# Antibody recognition of a bacterial phosphoribosylformylglycinamidine synthase

Target sequence, possibly a single domain of the enzyme: MSATEIEGMIRAGIPDATVEMTDLAGDNDHWQARVTSPAFAGKSRVQQHKMVYDALGGKMGGTLHALQLTTALPS

Starting antibody Fv: VH: QVQLVQSGAEVKKPGSSVKVSCKASGGTFKDSAIGWVRQAPGQGLEWMGVIYLFFDKTDYPQRFQGRVTITADESTATAYMELRSLRSDDTAVYYCARGDENYDNPTIYFYWGQGTLVTVSS VL: DIQMTQSPSSLSASVGDRVTITCRASDMVVTNLNWYQHKPGEAPKLLIYSASNLQTGVPSRFSGSGSGTDFTLTINNLQPEDFATYYCQQDFSESLSFGGGTKVEIK

Backbone model:
Amino acid sequence: MSATEIEGMIRAGIPDATVEMTDLAGDNDHWQARVTSPAFAGKSRVQQHKMVYDALGGKMGGTLHALQLTTALPS
Amino acid sequence: QVQLVQSGAEVKKPGSSVKVSCKASGGTFKDSAIGWVRQAPGQGLEWMGVIYLFFDKTDYPQRFQGRVTITADESTATAYMELRSLRSDDTAVYYCARGDENYDNPTIYFYWGQGTLVTVSS
Amino acid sequence: DIQMTQSPSSLSASVGDRVTITCRASDMVVTNLNWYQHKPGEAPKLLIYSASNLQTGVPSRFSGSGSGTDFTLTINNLQPEDFATYYCQQDFSESLSFGGGTKVEIK
């Protein structure tokens, strides 16, 4: 998947999210996503990650197994 | 103050199976990932797989695919590792290990069980 | 699967020495590289996570560095309690792997 597709899916499922995508290996295959959203308030880090995985519609673990995910609240 | 307490040592015959338990306390069990690592005598650490409870997924290294099954019971906060078709070279200390729920990466093993010796002999 | 190669496999050093252990990945792991200390009769202990972050309670004489495929664990001012085997572990891929270990013997 492209960075634009991944970002689009995340923002569709978490509309107030800011998504920063990084191509970790320069190969359009290994991605880092930093997802920032006020919707993460009061949630554990794992619950925040689950919200992102749900937004990706279960594509994690297949062709997206190399996604490194970081979640945060807005500063 | 996450703690992992494993079941006791076992002696098994070749061809049988073993199921080691790992009871967790502290933290939030359903938000964890539980990994299994073994060390045979005179050998290094060997990763056997992981269960991600927060999205019900398991991953195994290719050499254990088909022989190992990792499961969990949320009601008892216990993870299990079953290794089938035991051979003498499966004699090892088996550890469960867990990440920390405050970190993005669940496979940094901050917490370890005490280890379970499994001896496979004829 | 990503292969992790540690060097050296063993070493002997004196108290007060600086010890350097290297770990090389067969493919990119970015900074998804952790270091563990393992002593006989004990469970492994996390020393360094994500290449360079010192775990709480670990002495500051331990440090980690590197990214991509080449990583280093450094022990400054080696102490008698540092006698152990050290393992790197990548957790970038779905199939995690450990290095072969480096046994540090105090002379």

The site combines a helical face (R45, V46, Q47, H49, K50, Y53), a strand (Q68 to T71) and loops (L24, H30, S44, G62 to H65). Initially, heavy D31, F54, F55 and D104 meet the helical face, while the light chain reaches L24, H30, H65 and Q68.

Antibody residues are marked heavy or light and numbered sequentially along each chain; unmarked residues belong to the target. Each mutant is made from and compared with the incumbent, the best design so far. All structures and binding outcomes here come from computation, not measurement.

Mutant 1. Heavy F55W + heavy D104E is predicted to be damaging, and yields no reliable pose. In the incumbent, heavy F55 rests on Y53, while heavy D104 in CDR-H3 forms a salt bridge with R45 and hydrogen bonds to H49 and the T71 backbone. Both mutations preserve chemistry but add size, so either may overfill a close fit.

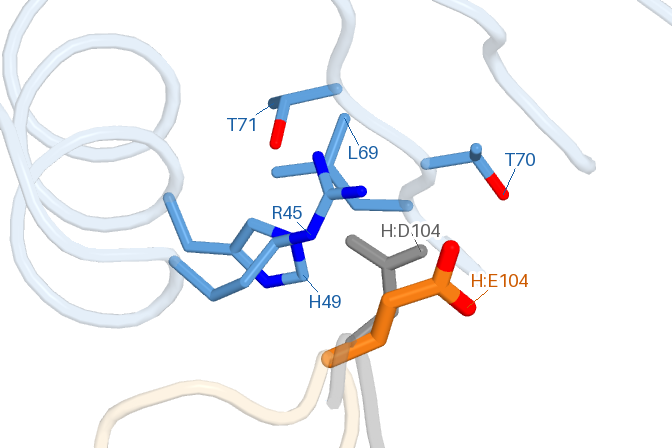
Heavy D104E near target R45, H49 and T71, with the old side chain gray, the new one orange and target residues blue. Throughout, dashed lines are the polar contacts of just the one model drawn; some don't hold up in repeat predictions, and the text doesn't count them.

Mutant 2. Heavy Y103R + light F92L is predicted to be tolerated, and the incumbent stays. Heavy position 103 only grazes R45 with either side chain. Light L92 gives up the phenylalanine's packing on L24 and H30 and merely brushes Q68, suggesting that this aromatic contact is dispensable.

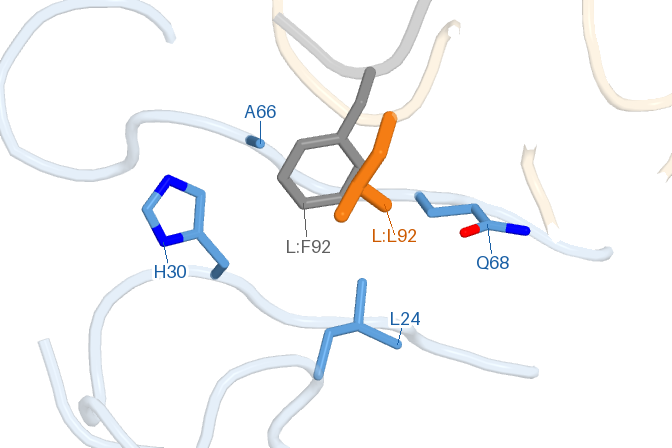
Light F92L beside target L24, H30 and Q68.

Mutant 3. For heavy D31L + heavy N102F + light F92L, the prediction is severe damage. No dependable pose emerges. Since light F92L was tolerated in mutant 2, suspicion falls on the heavy mutations, which put hydrophobic groups in place of polar ones: heavy D31 lay against V46, and heavy N102 just reached R45.

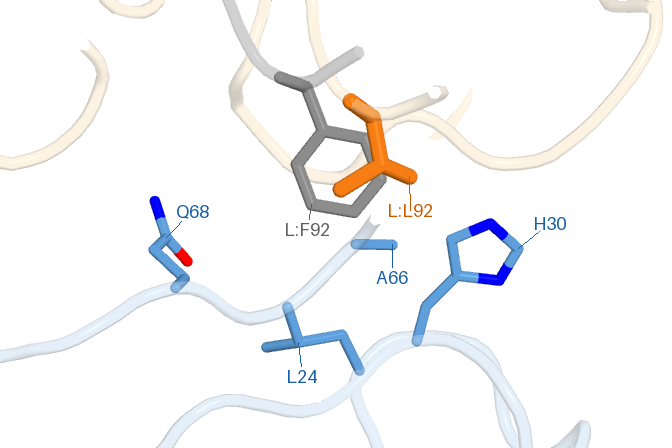
Light F92L with target L24, H30, A66 and Q68.

Mutant 4. Heavy Y103E + heavy P106L is predicted to be advantageous and becomes the incumbent. Heavy P106 had no steady contact, whereas leucine packs on L64, a natural hydrophobic partner. Heavy E103 still only skims R45, though its charge may suit that neighborhood. In CDR-H2, heavy Y52 gains a hydrogen bond to H65, heavy F54 reaches Q47 and heavy F55 reaches K50; light E94 loses its packing on H65. The two mutations cannot be credited separately.

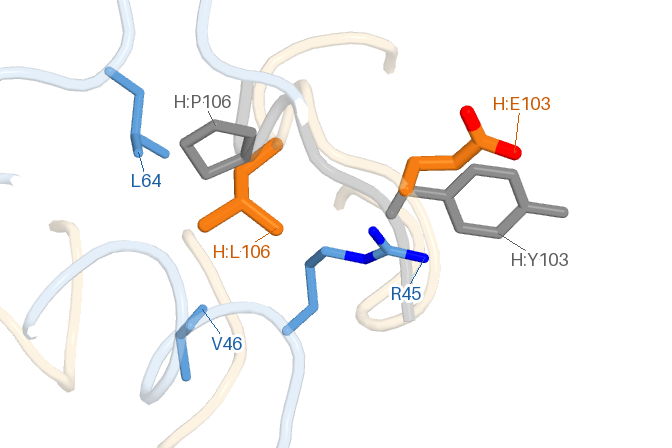
Heavy P106L + heavy Y103E near target R45, V46 and L64.

Mutant 5. Heavy L106F + light F92L is predicted to be damaging. The larger heavy F106 keeps L64 and adds R45, V46 and H49, and light M28 picks up A25. However, heavy Y52 loses its hydrogen bond to H65, and light L92 loosens the contact with H30. The ring may disturb neighboring interactions, and more contact evidently need not mean a better fit.

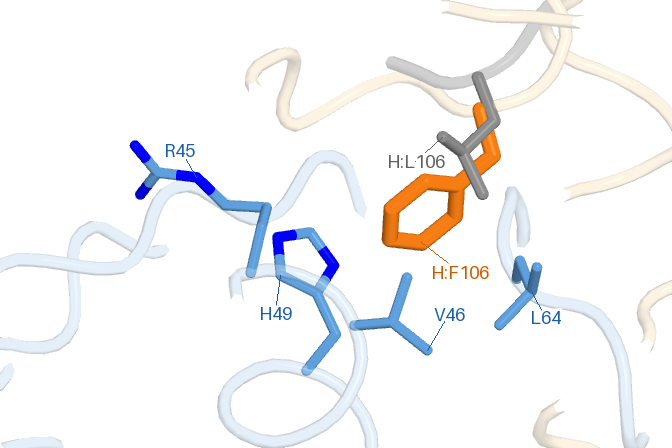
Heavy L106F among target R45, V46, H49 and L64.

Mutant 6. With heavy Y52F + light E94I, the predicted damage is large, and no credible pose remains. In the incumbent, heavy Y52 hydrogen-bonds to H65 and light E94 to T63. Neither new side chain can form such bonds, which suggests that this loop needs polar partners as well as packing.

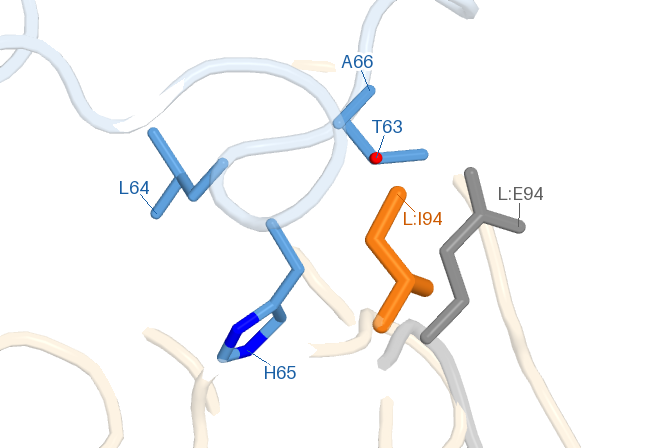
Light E94I near target T63, L64 and H65, with the mutant laid onto the earlier pose.

Mutant 7. Heavy T28S + heavy F54I + heavy F110Y is predicted to be damaging. Only heavy position 54 steadily touches the target, and its isoleucine keeps V46 and K50 but loses Q47. Heavy E101 gains a backbone hydrogen bond with V46, but the bonds from heavy D31 to S44 and light E94 to T63 disappear, as does heavy D104's packing on L69. Branching close to the backbone may suit this spot poorly, although the other mutations could contribute.

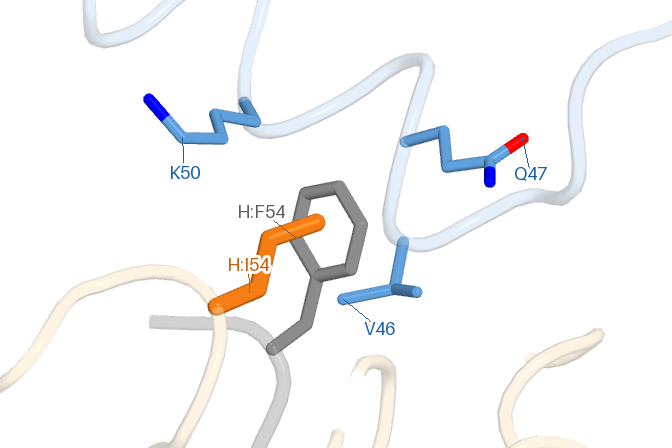
Heavy F54I against target V46, Q47 and K50.

Mutant 8. Heavy F55G + heavy L106G is predicted to be severely damaging, leaving no trustworthy pose. Heavy F55 covered K50, Y53 and L64, and heavy L106 also lay on L64. Glycines remove that hydrophobic cover and probably make both loops more flexible.

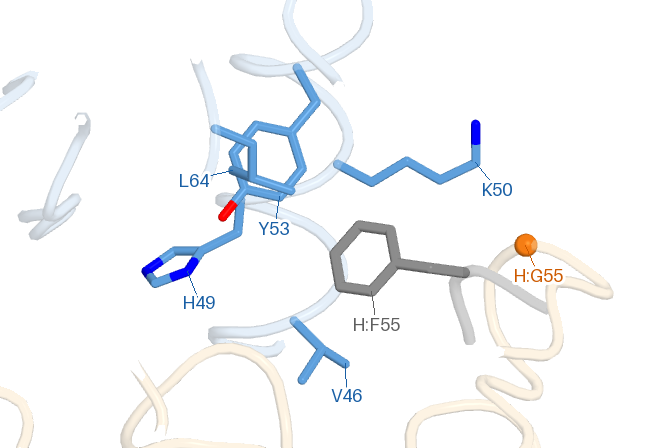
Heavy F55G facing target K50, Y53 and L64.

Mutant 9. Heavy E103L + heavy D104N also proves severely damaging in prediction. The pose is no longer well defined. Two negative charges vanish near R45, and asparagine, though shaped like aspartate, cannot form the salt bridge. Heavy position 103 makes little contact and accepted arginine earlier, so heavy D104N is the likelier cause.

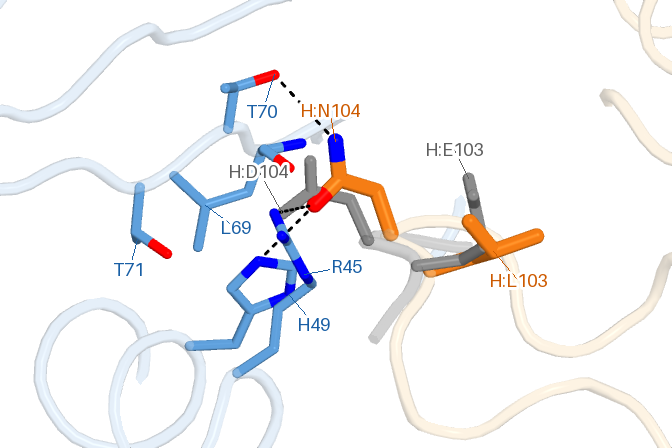
Heavy D104N + heavy E103L near target R45, H49 and T71.

Mutant 10. For heavy D104P + light E94P, severe damage is predicted, with no convincing pose. Proline can supply neither heavy D104's polar links to R45, H49 and T71 nor light E94's side-chain hydrogen bond to T63. It may also distort both loops.

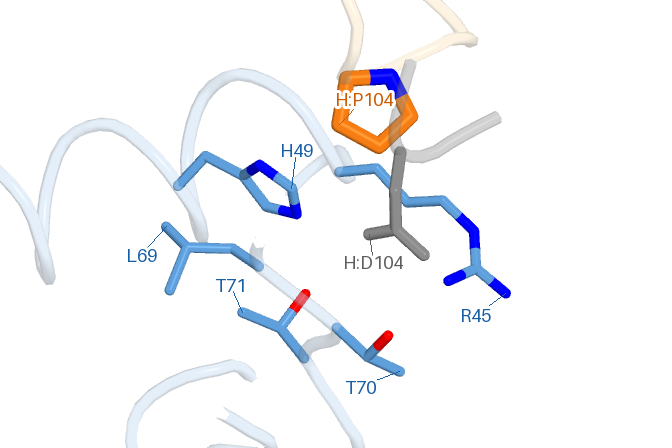
Heavy D104P beside target R45, H49, T70 and T71.

Mutant 11. Heavy D31N + light S93D is predicted to be strongly damaging. Heavy N31 still packs on V46 but loses the hydrogen bond to S44, while light position 93 remains at the fringe of H65. Heavy D104 also loses its contacts with L69, T70 and the T71 backbone. Removing one charge and adding another may unsettle the interface beyond the mutated sites.

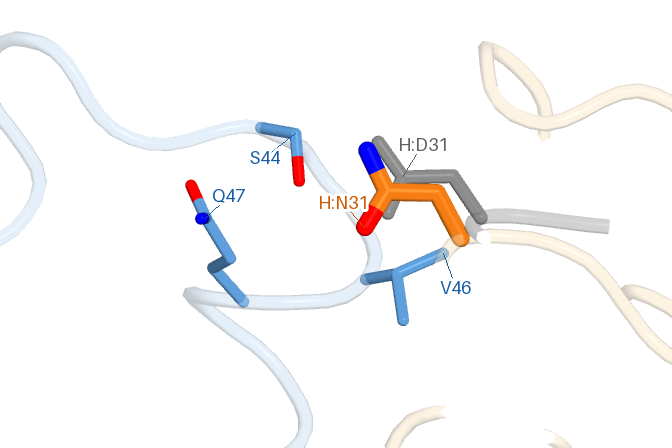
Heavy D31N near target S44, V46 and Q47.

Mutant 12. Heavy A33T + heavy F54L + light S93T is predicted to be advantageous, and takes over as incumbent. Heavy L54 retains V46, Q47 and K50, so an aromatic ring is unnecessary there. Heavy T33 has no steady contact, and light T93 hardly reaches H65. Heavy D104 loses L69, but heavy D31 gains packing on Q47, heavy F55 adds H49, and heavy E101 forms a backbone hydrogen bond with R45. Together, the mutations may seat the helix more snugly.

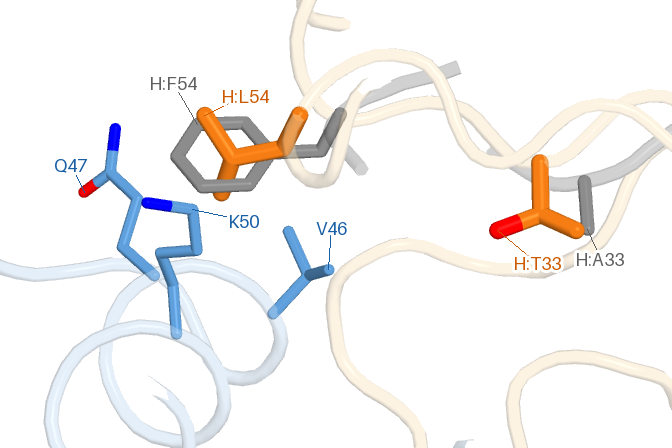
Heavy F54L + heavy A33T with target V46, Q47 and K50.

Mutant 13. Light V30I + light T93V is predicted to be tolerated, without displacing the incumbent. Light I30 packs on L24 as valine did, and light V93 trades a glancing contact with H65 for packing on A66. This edge of the site appears to accept small hydrophobic changes without rewarding them.

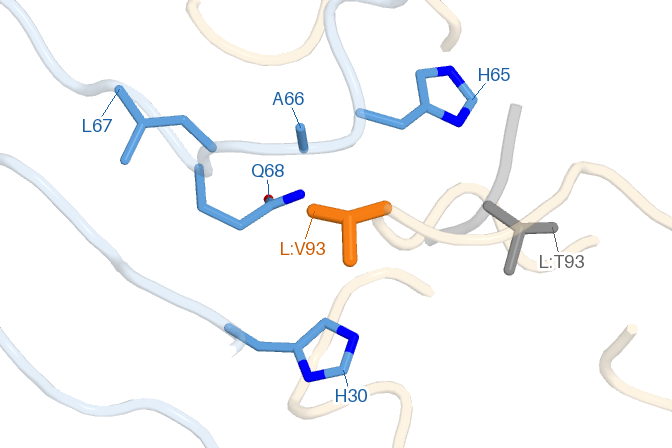
Light T93V near target H65 and A66.

Mutant 14. Heavy I108A + light Q55D is predicted to be advantageous and is carried forward as the incumbent. Neither position touches the target steadily, before or after, so contacts do not explain the gain. An indirect effect on loop shape or charge is possible.

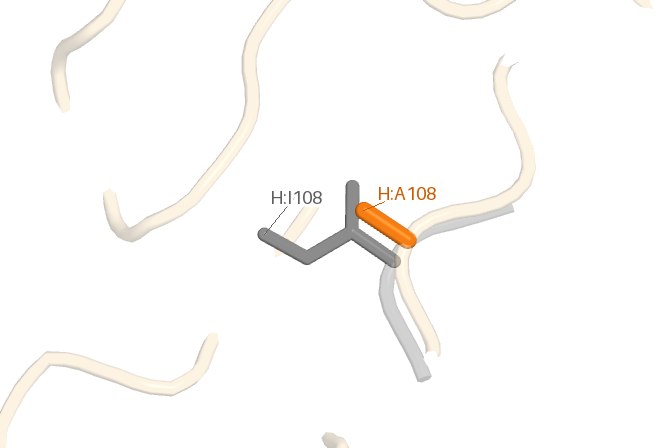
Heavy I108A, with no target residue close enough to be drawn.

Mutant 15. Heavy L54S + heavy F55I is predicted to be severely damaging. The pose shifts: heavy S54 hydrogen-bonds to S44 and Q47 but leaves V46 and K50, while heavy I55 moves onto V46 and Q47, keeping K50 but abandoning H49, Y53 and L64. Heavy D31 loses its hydrogen bonds to S44 and Q47. The new contacts apparently cannot compensate for the lost bonds and hydrophobic cover.

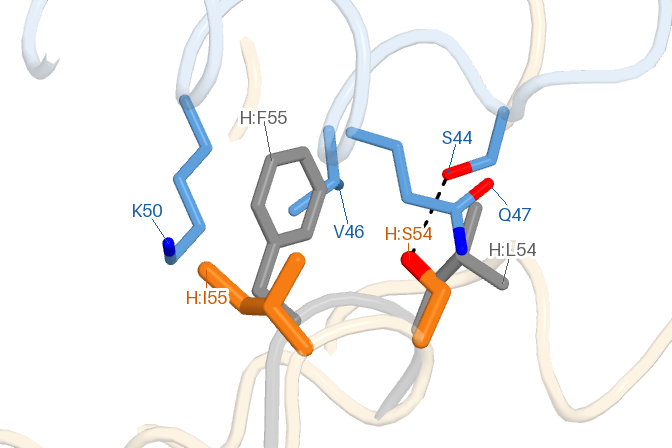
Heavy F55I + heavy L54S near target S44, V46, Q47 and K50, with the old binder laid onto the new pose.

The best design overall is mutant 14, carrying heavy A33T + F54L + Y103E + P106L + I108A and light Q55D + S93T. It is predicted to be far better than the start, although its modelled interface is only moderately certain.

Final sequence: VH: QVQLVQSGAEVKKPGSSVKVSCKASGGTFKDSTIGWVRQAPGQGLEWMGVIYLLFDKTDYPQRFQGRVTITADESTATAYMELRSLRSDDTAVYYCARGDENEDNLTAYFYWGQGTLVTVSS VL: DIQMTQSPSSLSASVGDRVTITCRASDMVVTNLNWYQHKPGEAPKLLIYSASNLDTGVPSRFSGSGSGTDFTLTINNLQPEDFATYYCQQDFTESLSFGGGTKVEIK

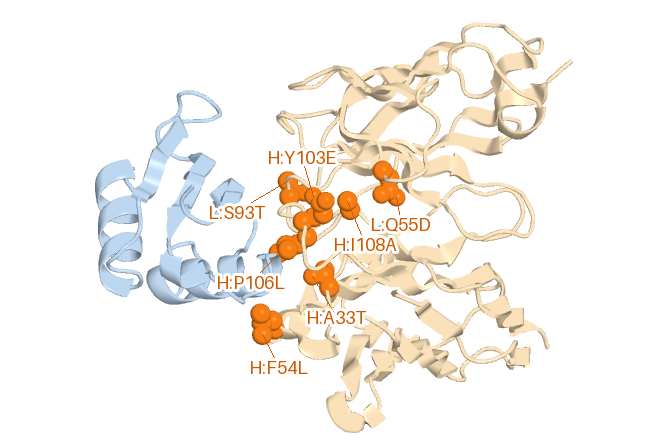
The final complex, with the target pale blue, the binder pale orange and side chains that differ from the start as orange spheres.

The predictions favor hydrophobic packing flanked by well-placed polar groups, though every mutant changes several residues and single-position preferences remain inferences. Aspartate suits heavy 104, facing R45, H49 and T71, and heavy 31, facing S44 and Q47. Leucine at heavy 54 and phenylalanine at heavy 55 cover the helical face, and leucine is favored over phenylalanine at heavy 106, near L64. Heavy Y52 and light E94 provide polar partners for the loop from T63 to H65, while light positions 30 and 92 allow some hydrophobic variation. The predictions disfavor neutralizing the two aspartates, stripping those polar partners, cutting heavy 54 and 55 down to small side chains, or adding bulk simply to make more contact.